User: The target is small ribosomal subunit protein bS6 from Candidatus Levybacteria.

Target sequence: MRKYQLVVVLKPDLKKDQKDKLFTDVKKLMGNVSGDKLESLGEKKLSYPIKRERRGEFAVLAFEADNIAQDFNKRIGIKEEVLRHLLVRN

Starting nanobody, numbered sequentially: QVQLVETGGGLVQPGGSLRLSCTASGFTVSDYIMTWYRQAPGKQRELVAVIMDDRGNTNYTDSVRGRFTISRDNTKNMVYLQMNSLKPEDTAVYYCNVLFDESWGQGTQVTVSS

Folding the sequences together gives this model.
């Protein structure tokens, strides 16, 4: 098992239930993950507009996995709620 | 106008240290997640370090973990990369940027060679 962090930038003003469903979907896209913990870094400015947004909610999902699905980056990029993402291996 | 200027690169021997600096103008670094990237000849630019807040929330690529430290000085509007125990494979042009920004400055060359 390796430790990872997924940094995401979300559209502003998502409701709690929308975020809960989104992260359930995101974990499904990753494959088999465990020990996940979500931390919000709050709403921050974007250096340029992304999907017409100038601000976004930044969050970090910490988790453990043996591997990440090969198509994860493509499939998370399709999610309307996700403006950007960065996957970092610890 | 938004600008990031990287300095502090140079030629060092293996095992040496360098401190890179990134001076920001036109925006406040504490409002953003700041990064260092590097690009070696013939390779894609890769993330080296990220500082997400001033409470120790930082991360590093595996090859530099334990050797490099990202930090920032919000009063000077600067970001730093302290690089210790340098190896030849750390040779690259190093860039400072706001996370997810696609505009790159000139960078600063780091060369680790006997």
């Amino acid at each position: 098992m390796r430790k990872y962090q997924l940094v995401v930038v979300l559209k502003p003003d998502l409701k709690k239930d929308q975020k809960d469903k989104l992260f359930t979907d995101v974990k499904k896209l990753m494959g088999n993950v465990s020990g996940d913990k979500l931390e919000s870094l709050g709403e921050k400015k974007l250096s340029y507009p992304i999907k017409r947004e100038r601000r976004g909610e930044f969050a970090v999902l910490a988790f453990e996995a043996d591997n990440i699905a090969q198509d994860f980056n493509k499939r998370i990029g399709i999610k309307e709620e996700v403006l950007r993402h960065l996957l970092v291996r610890n | 106008q938004v600008q990031l200027v990287e300095t502090g690169g140079g030629l060092v021997q293996p095992g040496g240290s360098l401190r890179l600096s990134c001076t920001a103008s036109g925006f406040t670094v504490s409002d953003y997640i700041m990064t260092w990237y590097r690009q070696a000849p013939g390779k894609q630019r890769e993330l080296v370090a990220v500082i997400m807040d001033d409470r120790g929330n930082t991360n590093y690529t595996d090859s530099v973990r334990g050797r490099f430290t990202i930090s920032r000085d919000n009063t000077k509007n600067m970001v730093y990369l302290q690089m210790n125990s340098l190896k030849p494979e750390d040779t690259a042009v190093y860039y400072c940027n706001v996370l997810f920004d696609e505009s790159w400055g000139q960078g600063t060359q780091v060369t680790v060679s006997s």

Every structure and binding outcome here is a prediction from a modelled interface, not a measurement.

What's the likely effect of Met52→Ile + Asn59→Ala in the binder?

Reply: Likely a gain in binding. In CDR2, Ile52 still rests against target Val7 but trades target Val60 for Gln5. Ala59 stays on target Val88 while giving up hydrogen bonds to Gln5 and Asn90, so a small nonpolar group seems sufficient there. Binder Asp31 also gains a backbone hydrogen bond to target Lys44. Both substitutions carry forward in the incumbent, the best design so far.

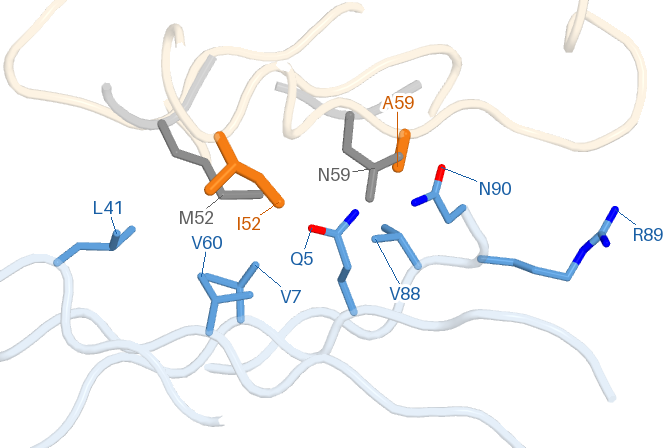
Met52→Ile + Asn59→Ala near target Gln5, Val7 and Val88, with old side chains gray, new ones orange and target residues blue. Here and below, any dashes link polar atoms that lie close in one sampled model; the text follows the consensus of the predictions, so the two can differ.

User: Does Arg55→Asn + Phe100→Leu improve binding?

Reply: No, a large regression is predicted. Arg55 in CDR2 forms a salt bridge with target Glu39, while Phe100 in CDR3 nestles against target Val9, Arg84, His85 and Leu86. The mutant cannot be placed reliably, and losing either the charge or the ring could be responsible.

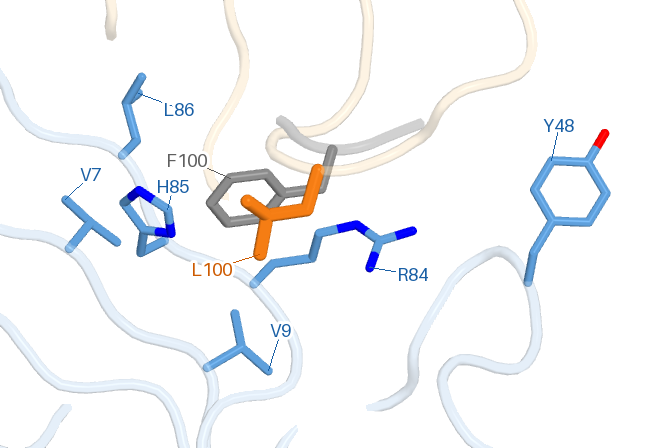
Phe100→Leu beside target Val9, Arg84, His85 and Leu86.

User: Does Ile52→Leu + Asn57→His leave affinity intact?

Reply: No, predicted affinity drops. In CDR2, Leu52 meets target Val7, Leu41 and Val60, and His57 replaces a faint contact with target Gln5 by a hydrogen bond to Glu39. Losses elsewhere may outweigh these, including binder Asp31's bond to target Lys44 and binder Glu102's contact with target Tyr48.

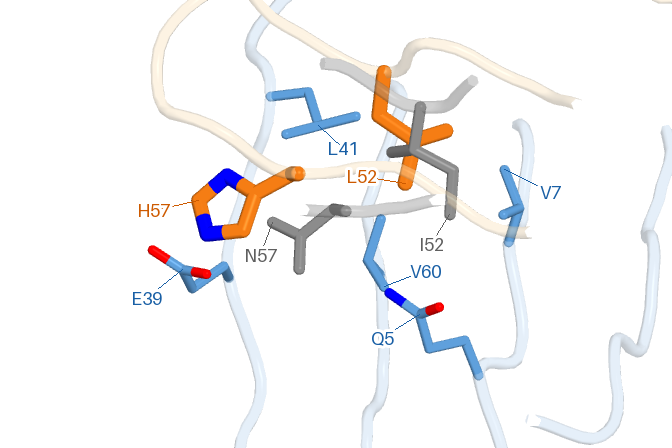
Ile52→Leu + Asn57→His near target Val7, Glu39, Leu41 and Val60.

User: Is Asp31→Lys + Leu99→Arg a worse binder than the incumbent?

Reply: Yes, it is predicted to bind far worse, with no dependable pose. Asp31 in CDR1 bonds to target Lys44, and Leu99 in CDR3 covers target Val7 and Leu86. Arginine plausibly suits that greasy patch poorly, though reversing the charge near a target lysine could also hurt.

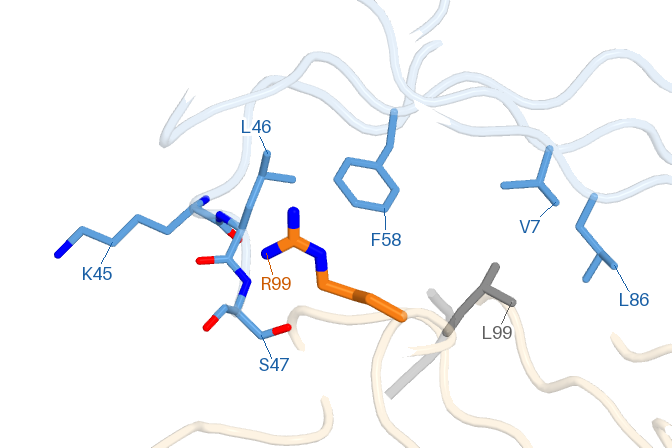
Leu99→Arg, overlaid on the incumbent's pose, near target Val7, Phe58 and Leu86.

User: Does Val50→Met + Glu102→Ile gain or lose affinity?

Reply: It gains predicted affinity and becomes the incumbent. Val50 in CDR2 only grazes target Val88, whereas the longer methionine lies against both Leu86 and Val88. In CDR3, Ile102 keeps contact with target Tyr48 but forfeits a salt bridge to target Arg84. Better nonpolar coverage may explain the gain, though neither substitution is isolated.

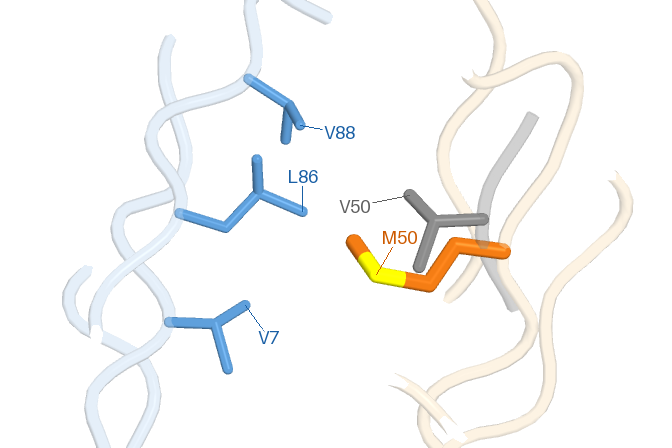
Val50→Met beside target Val7, Leu86 and Val88.

User: Identify the impact of Asp31→Glu + Ile102→Phe on binding strength.

Reply: Predicted strength decreases sharply. Glu31 retains the backbone hydrogen bond to target Lys44, and Phe102 still meets target Tyr48. Binder Met50 loses target Leu86, perhaps because the larger side chains disturb the fit, but the contacts hardly explain so large a drop.

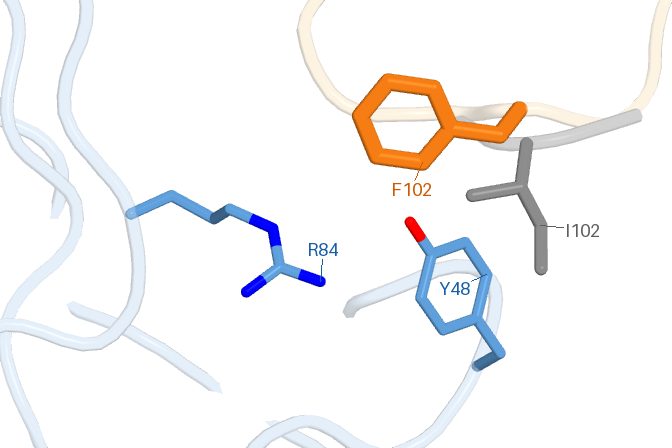
Ile102→Phe beside target Tyr48 and Arg84.

User: What's the likely effect of Tyr32→Val + Asp53→His?

Reply: Likely a loss in binding. Tyr32 in CDR1 brushes target Lys45, while valine makes no lasting contact. His53 in CDR2 removes a negative charge near target Glu39 and skims Leu41. Easing that repulsion should help, so the contacts leave the loss largely unexplained.

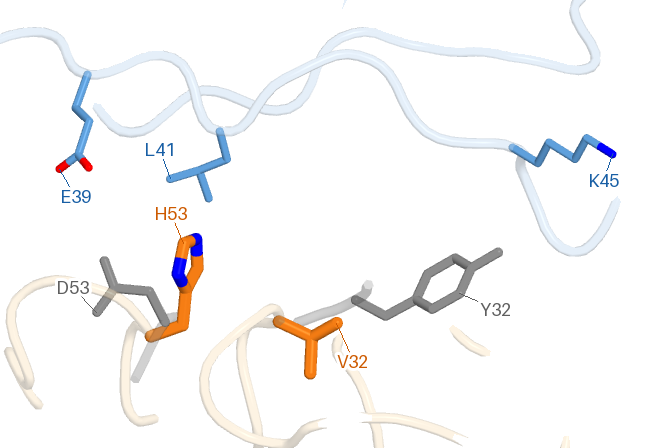
Tyr32→Val + Asp53→His near target Glu39, Leu41 and Lys45.

User: Is Tyr32→Lys + Asp53→Ala an improvement?

Reply: No, it is a large predicted regression. Lys32 grazes target Lys45 as tyrosine does, and Ala53 sheds the charge near target Glu39 without finding a steady partner. Placing lysine beside lysine may be unfavorable, but the contacts show no clear cause.

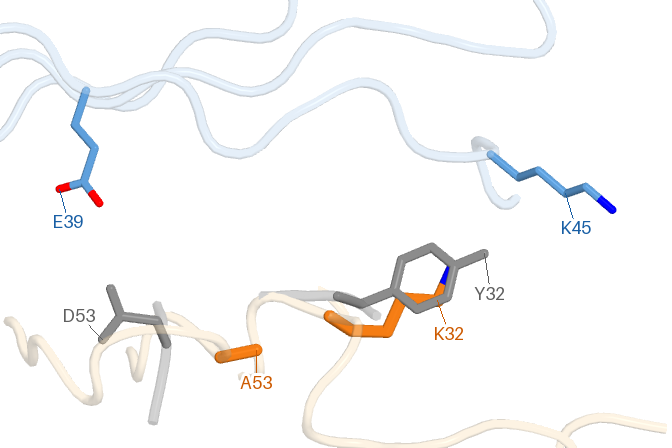
Tyr32→Lys + Asp53→Ala near target Glu39 and Lys45.

User: Does affinity survive Asn57→Leu + Phe100→Ile?

Reply: No, computed affinity falls steeply, and the binder's placement is uncertain. Leucine cannot reproduce Asn57's side-chain hydrogen bond to target Gln5. Isoleucine lacks the broad, flat ring that Phe100 sets against target Val9 and His85, so hydrophobicity alone may be insufficient there.

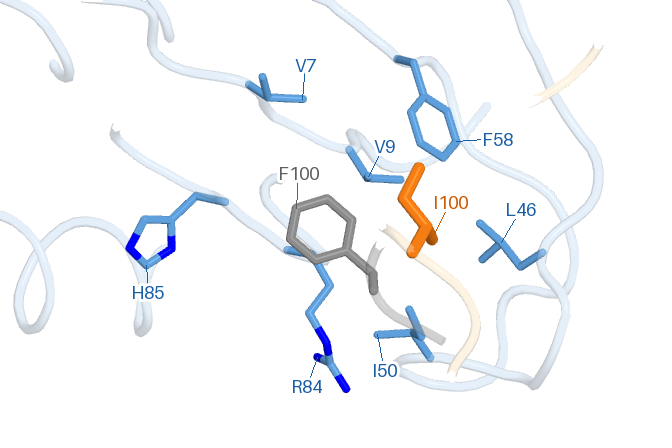
Phe100→Ile, overlaid on the incumbent's pose, near target Val9, Arg84 and His85.

User: Does Tyr32→Arg + Ile102→Met bind worse than the incumbent?

Reply: Yes, it is expected to bind worse. Arg32 lightly touches target Ser47 as well as Lys45, and Met102 preserves the contact with target Tyr48. So little changes that the cause is unclear, though positive charge near the target's lysines is again a candidate.

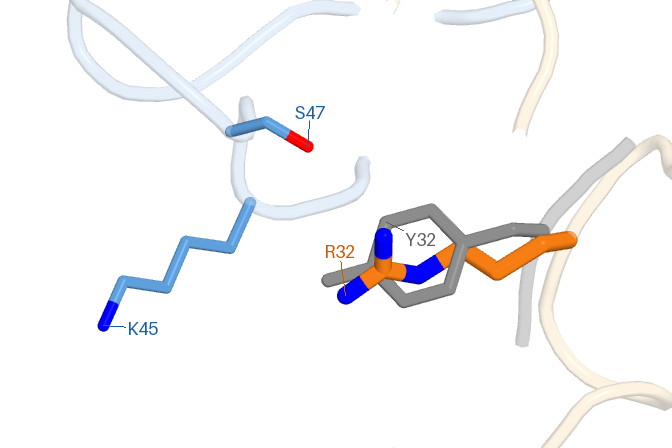
Tyr32→Arg beside target Lys45 and Ser47.

User: Explain whether Tyr32→Lys + Asn57→Asp gains or loses affinity.

Reply: It loses a great deal of predicted affinity and has no trustworthy pose. Tyr32 lies by target Lys45, and Asn57 bonds to target Gln5 near Glu39. Each substitution could therefore bring like charges together.

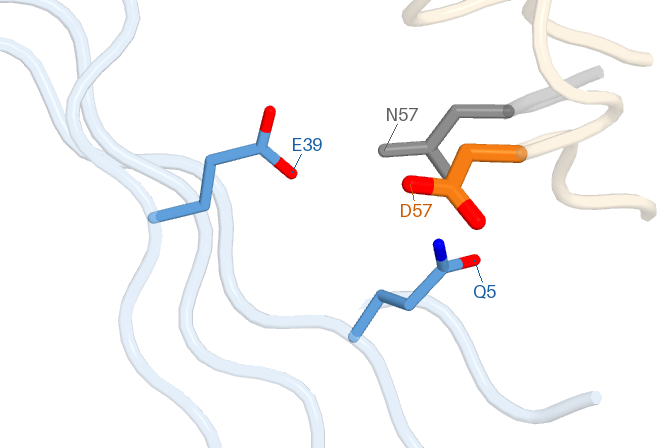
Asn57→Asp beside target Gln5 and Glu39.

User: How does Phe100→Gly affect binding strength?

Reply: Modelled strength decreases drastically, and no convincing complex forms. Glycine removes the whole side chain that meets target Val9, Arg84, His85 and Leu86, and its flexibility may loosen the backbone hydrogen bond to target Tyr48. This single substitution isolates Phe100's importance.

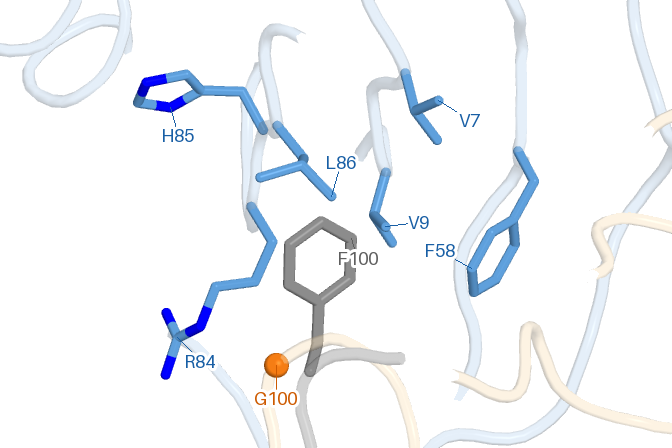
Phe100→Gly near target Val9, Arg84, His85 and Leu86.

User: What's the likely effect of Asn57→Arg?

Reply: Likely a gain in binding. Position 57 exchanges its hydrogen bond to target Gln5 for a salt bridge with target Glu39, which a long, positive side chain appears well suited to reach. Binder Thr58 picks up target Gln5 through a backbone hydrogen bond, and binder Asp53 no longer sits close to target Glu39. This mutant becomes the incumbent.

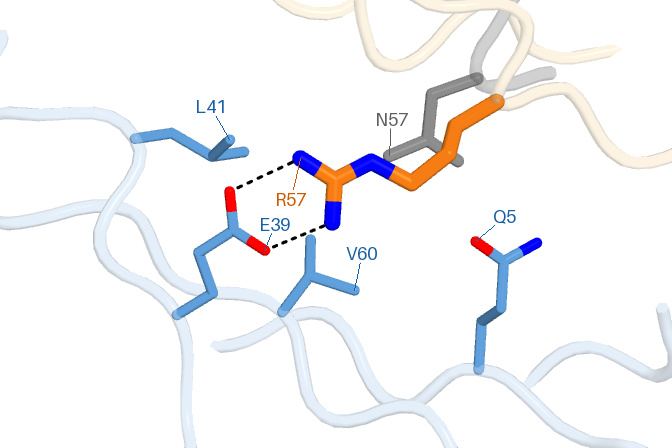
Asn57→Arg near target Gln5 and Glu39.

User: Does Leu99→His + Asp101→Met improve binding?

Reply: No, the prediction is a severe regression without a reliable pose. In CDR3, histidine puts polarity where Leu99 covers target Val7 and Leu86, while methionine removes the carboxylate that bonds to target Ser47. Either could be costly.

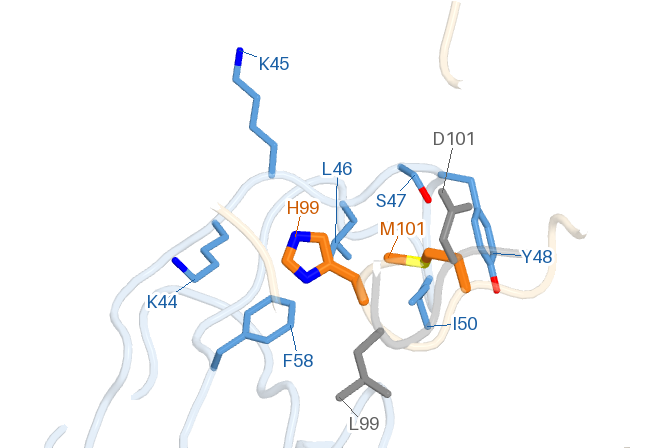
Leu99→His + Asp101→Met near target Ser47, Tyr48 and Phe58.

User: Does Asp31→Arg + Arg57→Pro leave affinity intact?

Reply: No, predicted affinity drops heavily. Arg31 keeps the backbone hydrogen bond to target Lys44, but Pro57 loses the bridge to target Glu39 and merely brushes Gln5. Binder Thr58 loses its bond to target Gln5, and binder Met50 leaves target Leu86, suggesting a wider disturbance of CDR2.

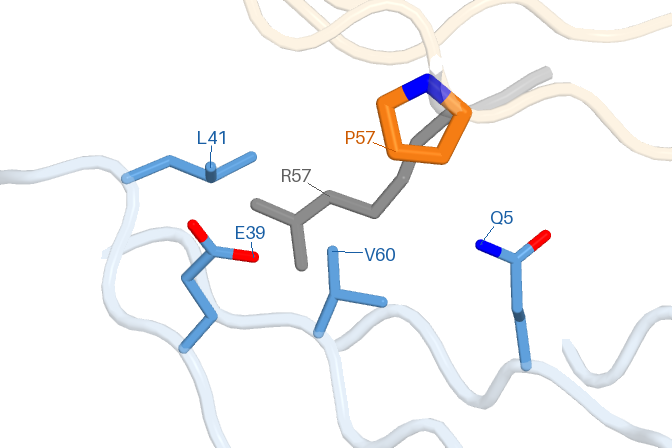
Arg57→Pro near target Gln5 and Glu39.

User: Is the binder worse after Ile52→Gly?

Reply: Yes, it is predicted to bind much worse. In the incumbent, Ile52 only lightly touches target Gln5, Val7, Leu41 and Val60. Glycine holds none of these, the pose shifts, and binder Met50 loses target Leu86. Isoleucine's bulk probably helps seat the binder despite its faint contacts.

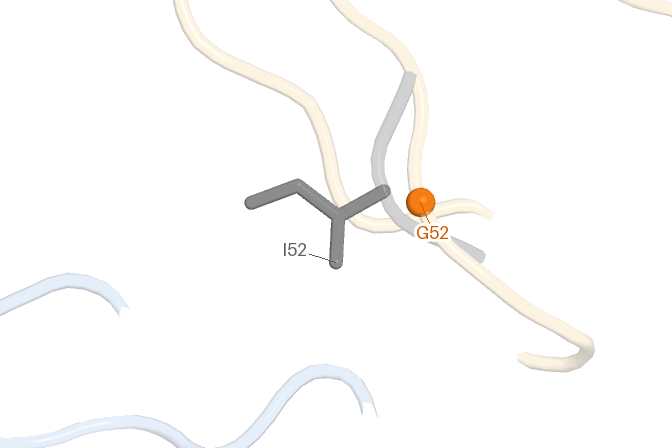
Ile52→Gly, with the incumbent overlaid on the new pose and no target residue near enough to draw.

User: Does Arg57→Met + Thr58→Lys gain or lose affinity?

Reply: It loses substantially in predicted affinity. Methionine is long but uncharged, so the bridge to target Glu39 disappears, and binder Asp53 again sits near that like charge. Lys58 only skims target Gln5 and Asn90, without threonine's backbone bond. Binder Met50 also slips off target Leu86.

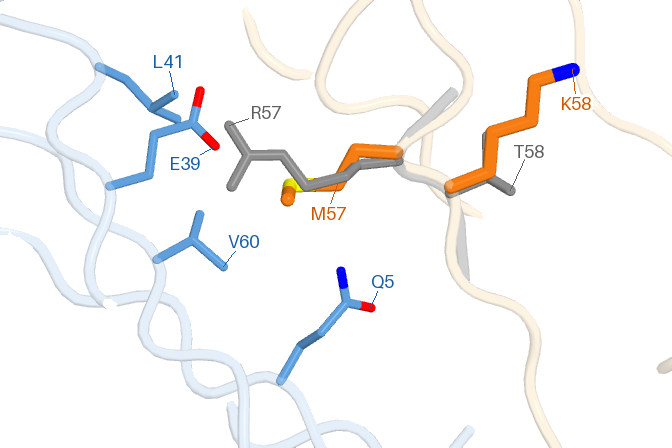
Arg57→Met + Thr58→Lys near target Gln5, Glu39 and Val60.

User: Identify the impact of Ala59→Pro on binding strength.

Reply: Predicted strength is essentially unaffected, and the incumbent stays. Proline rests on target Val88 as alanine does, consistent with a compact nonpolar residue sufficing. Binder Thr58's bond to target Gln5 and binder Leu99's contact with target Leu86 are lost without evident net cost.

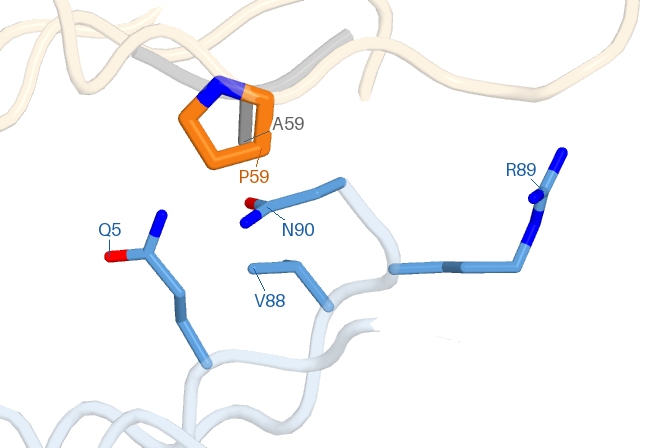
Ala59→Pro near target Gln5 and Val88.

User: What's the likely effect of Tyr32→Trp + Asp101→Pro?

Reply: Likely a large loss in binding, with no pose firm enough to interpret. In the incumbent, Tyr32 leans on target Lys44 and Asp101 hydrogen-bonds to target Ser47. Tryptophan may crowd its site, while proline removes the bonding side chain and could bend CDR3.

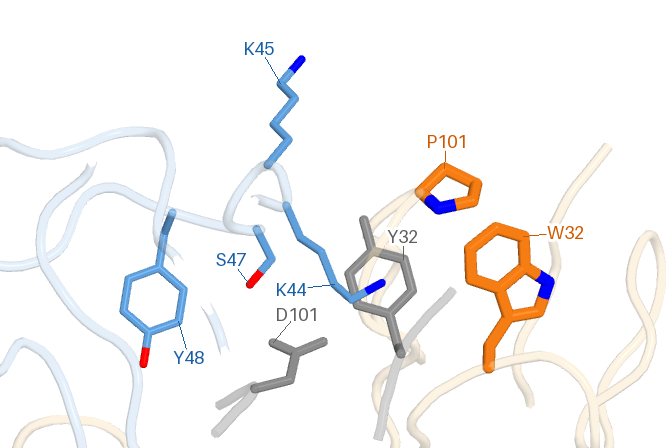
Tyr32→Trp + Asp101→Pro near target Lys44, Lys45, Ser47 and Tyr48.

User: Which design is best overall, and what does this target want from a binder?

Reply: The best carries Val50→Met + Met52→Ile + Asn57→Arg + Asn59→Ala + Glu102→Ile. It is predicted to bind far better than the starting nanobody, with a confidently modelled interface.

Final sequence: QVQLVETGGGLVQPGGSLRLSCTASGFTVSDYIMTWYRQAPGKQRELVAMIIDDRGRTAYTDSVRGRFTISRDNTKNMVYLQMNSLKPEDTAVYYCNVLFDISWGQGTQVTVSS

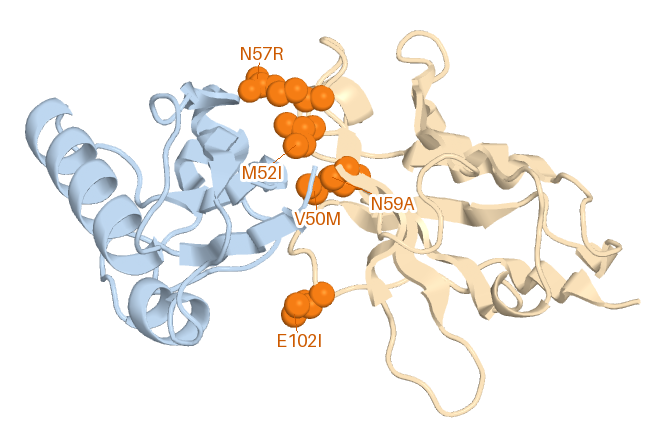
The final complex, with the target pale blue, the binder pale orange and side chains that differ from the start as orange spheres.

The predictions favor nonpolar coverage of the target's strands. Binder Phe100 supplies an aromatic ring against target Val9 and Arg84 through Leu86, binder Leu99 covers target Val7 and Leu86, and binder Met50 spans target Leu86 and Val88. Around these, the binder does well with isoleucine at 52, compact alanine or proline at 59, and isoleucine at 102 against target Tyr48.

Among polar contacts, the clearest predicted benefit comes from binder Arg57, which pairs with target Glu39. The best design also retains binder Asp101's hydrogen bond to target Ser47 and framework Asp62's salt bridge to target Arg89, though neither is tested alone.

The predictions argue against glycine at binder positions 52 or 100, and against changes that pull Met50 off target Leu86. Mutants that put an aliphatic residue at 100, make 99 polar, remove Arg57, or replace Asp31, Tyr32 or Asp101 also fare worse, but those substitutions come in pairs, so their individual costs remain uncertain.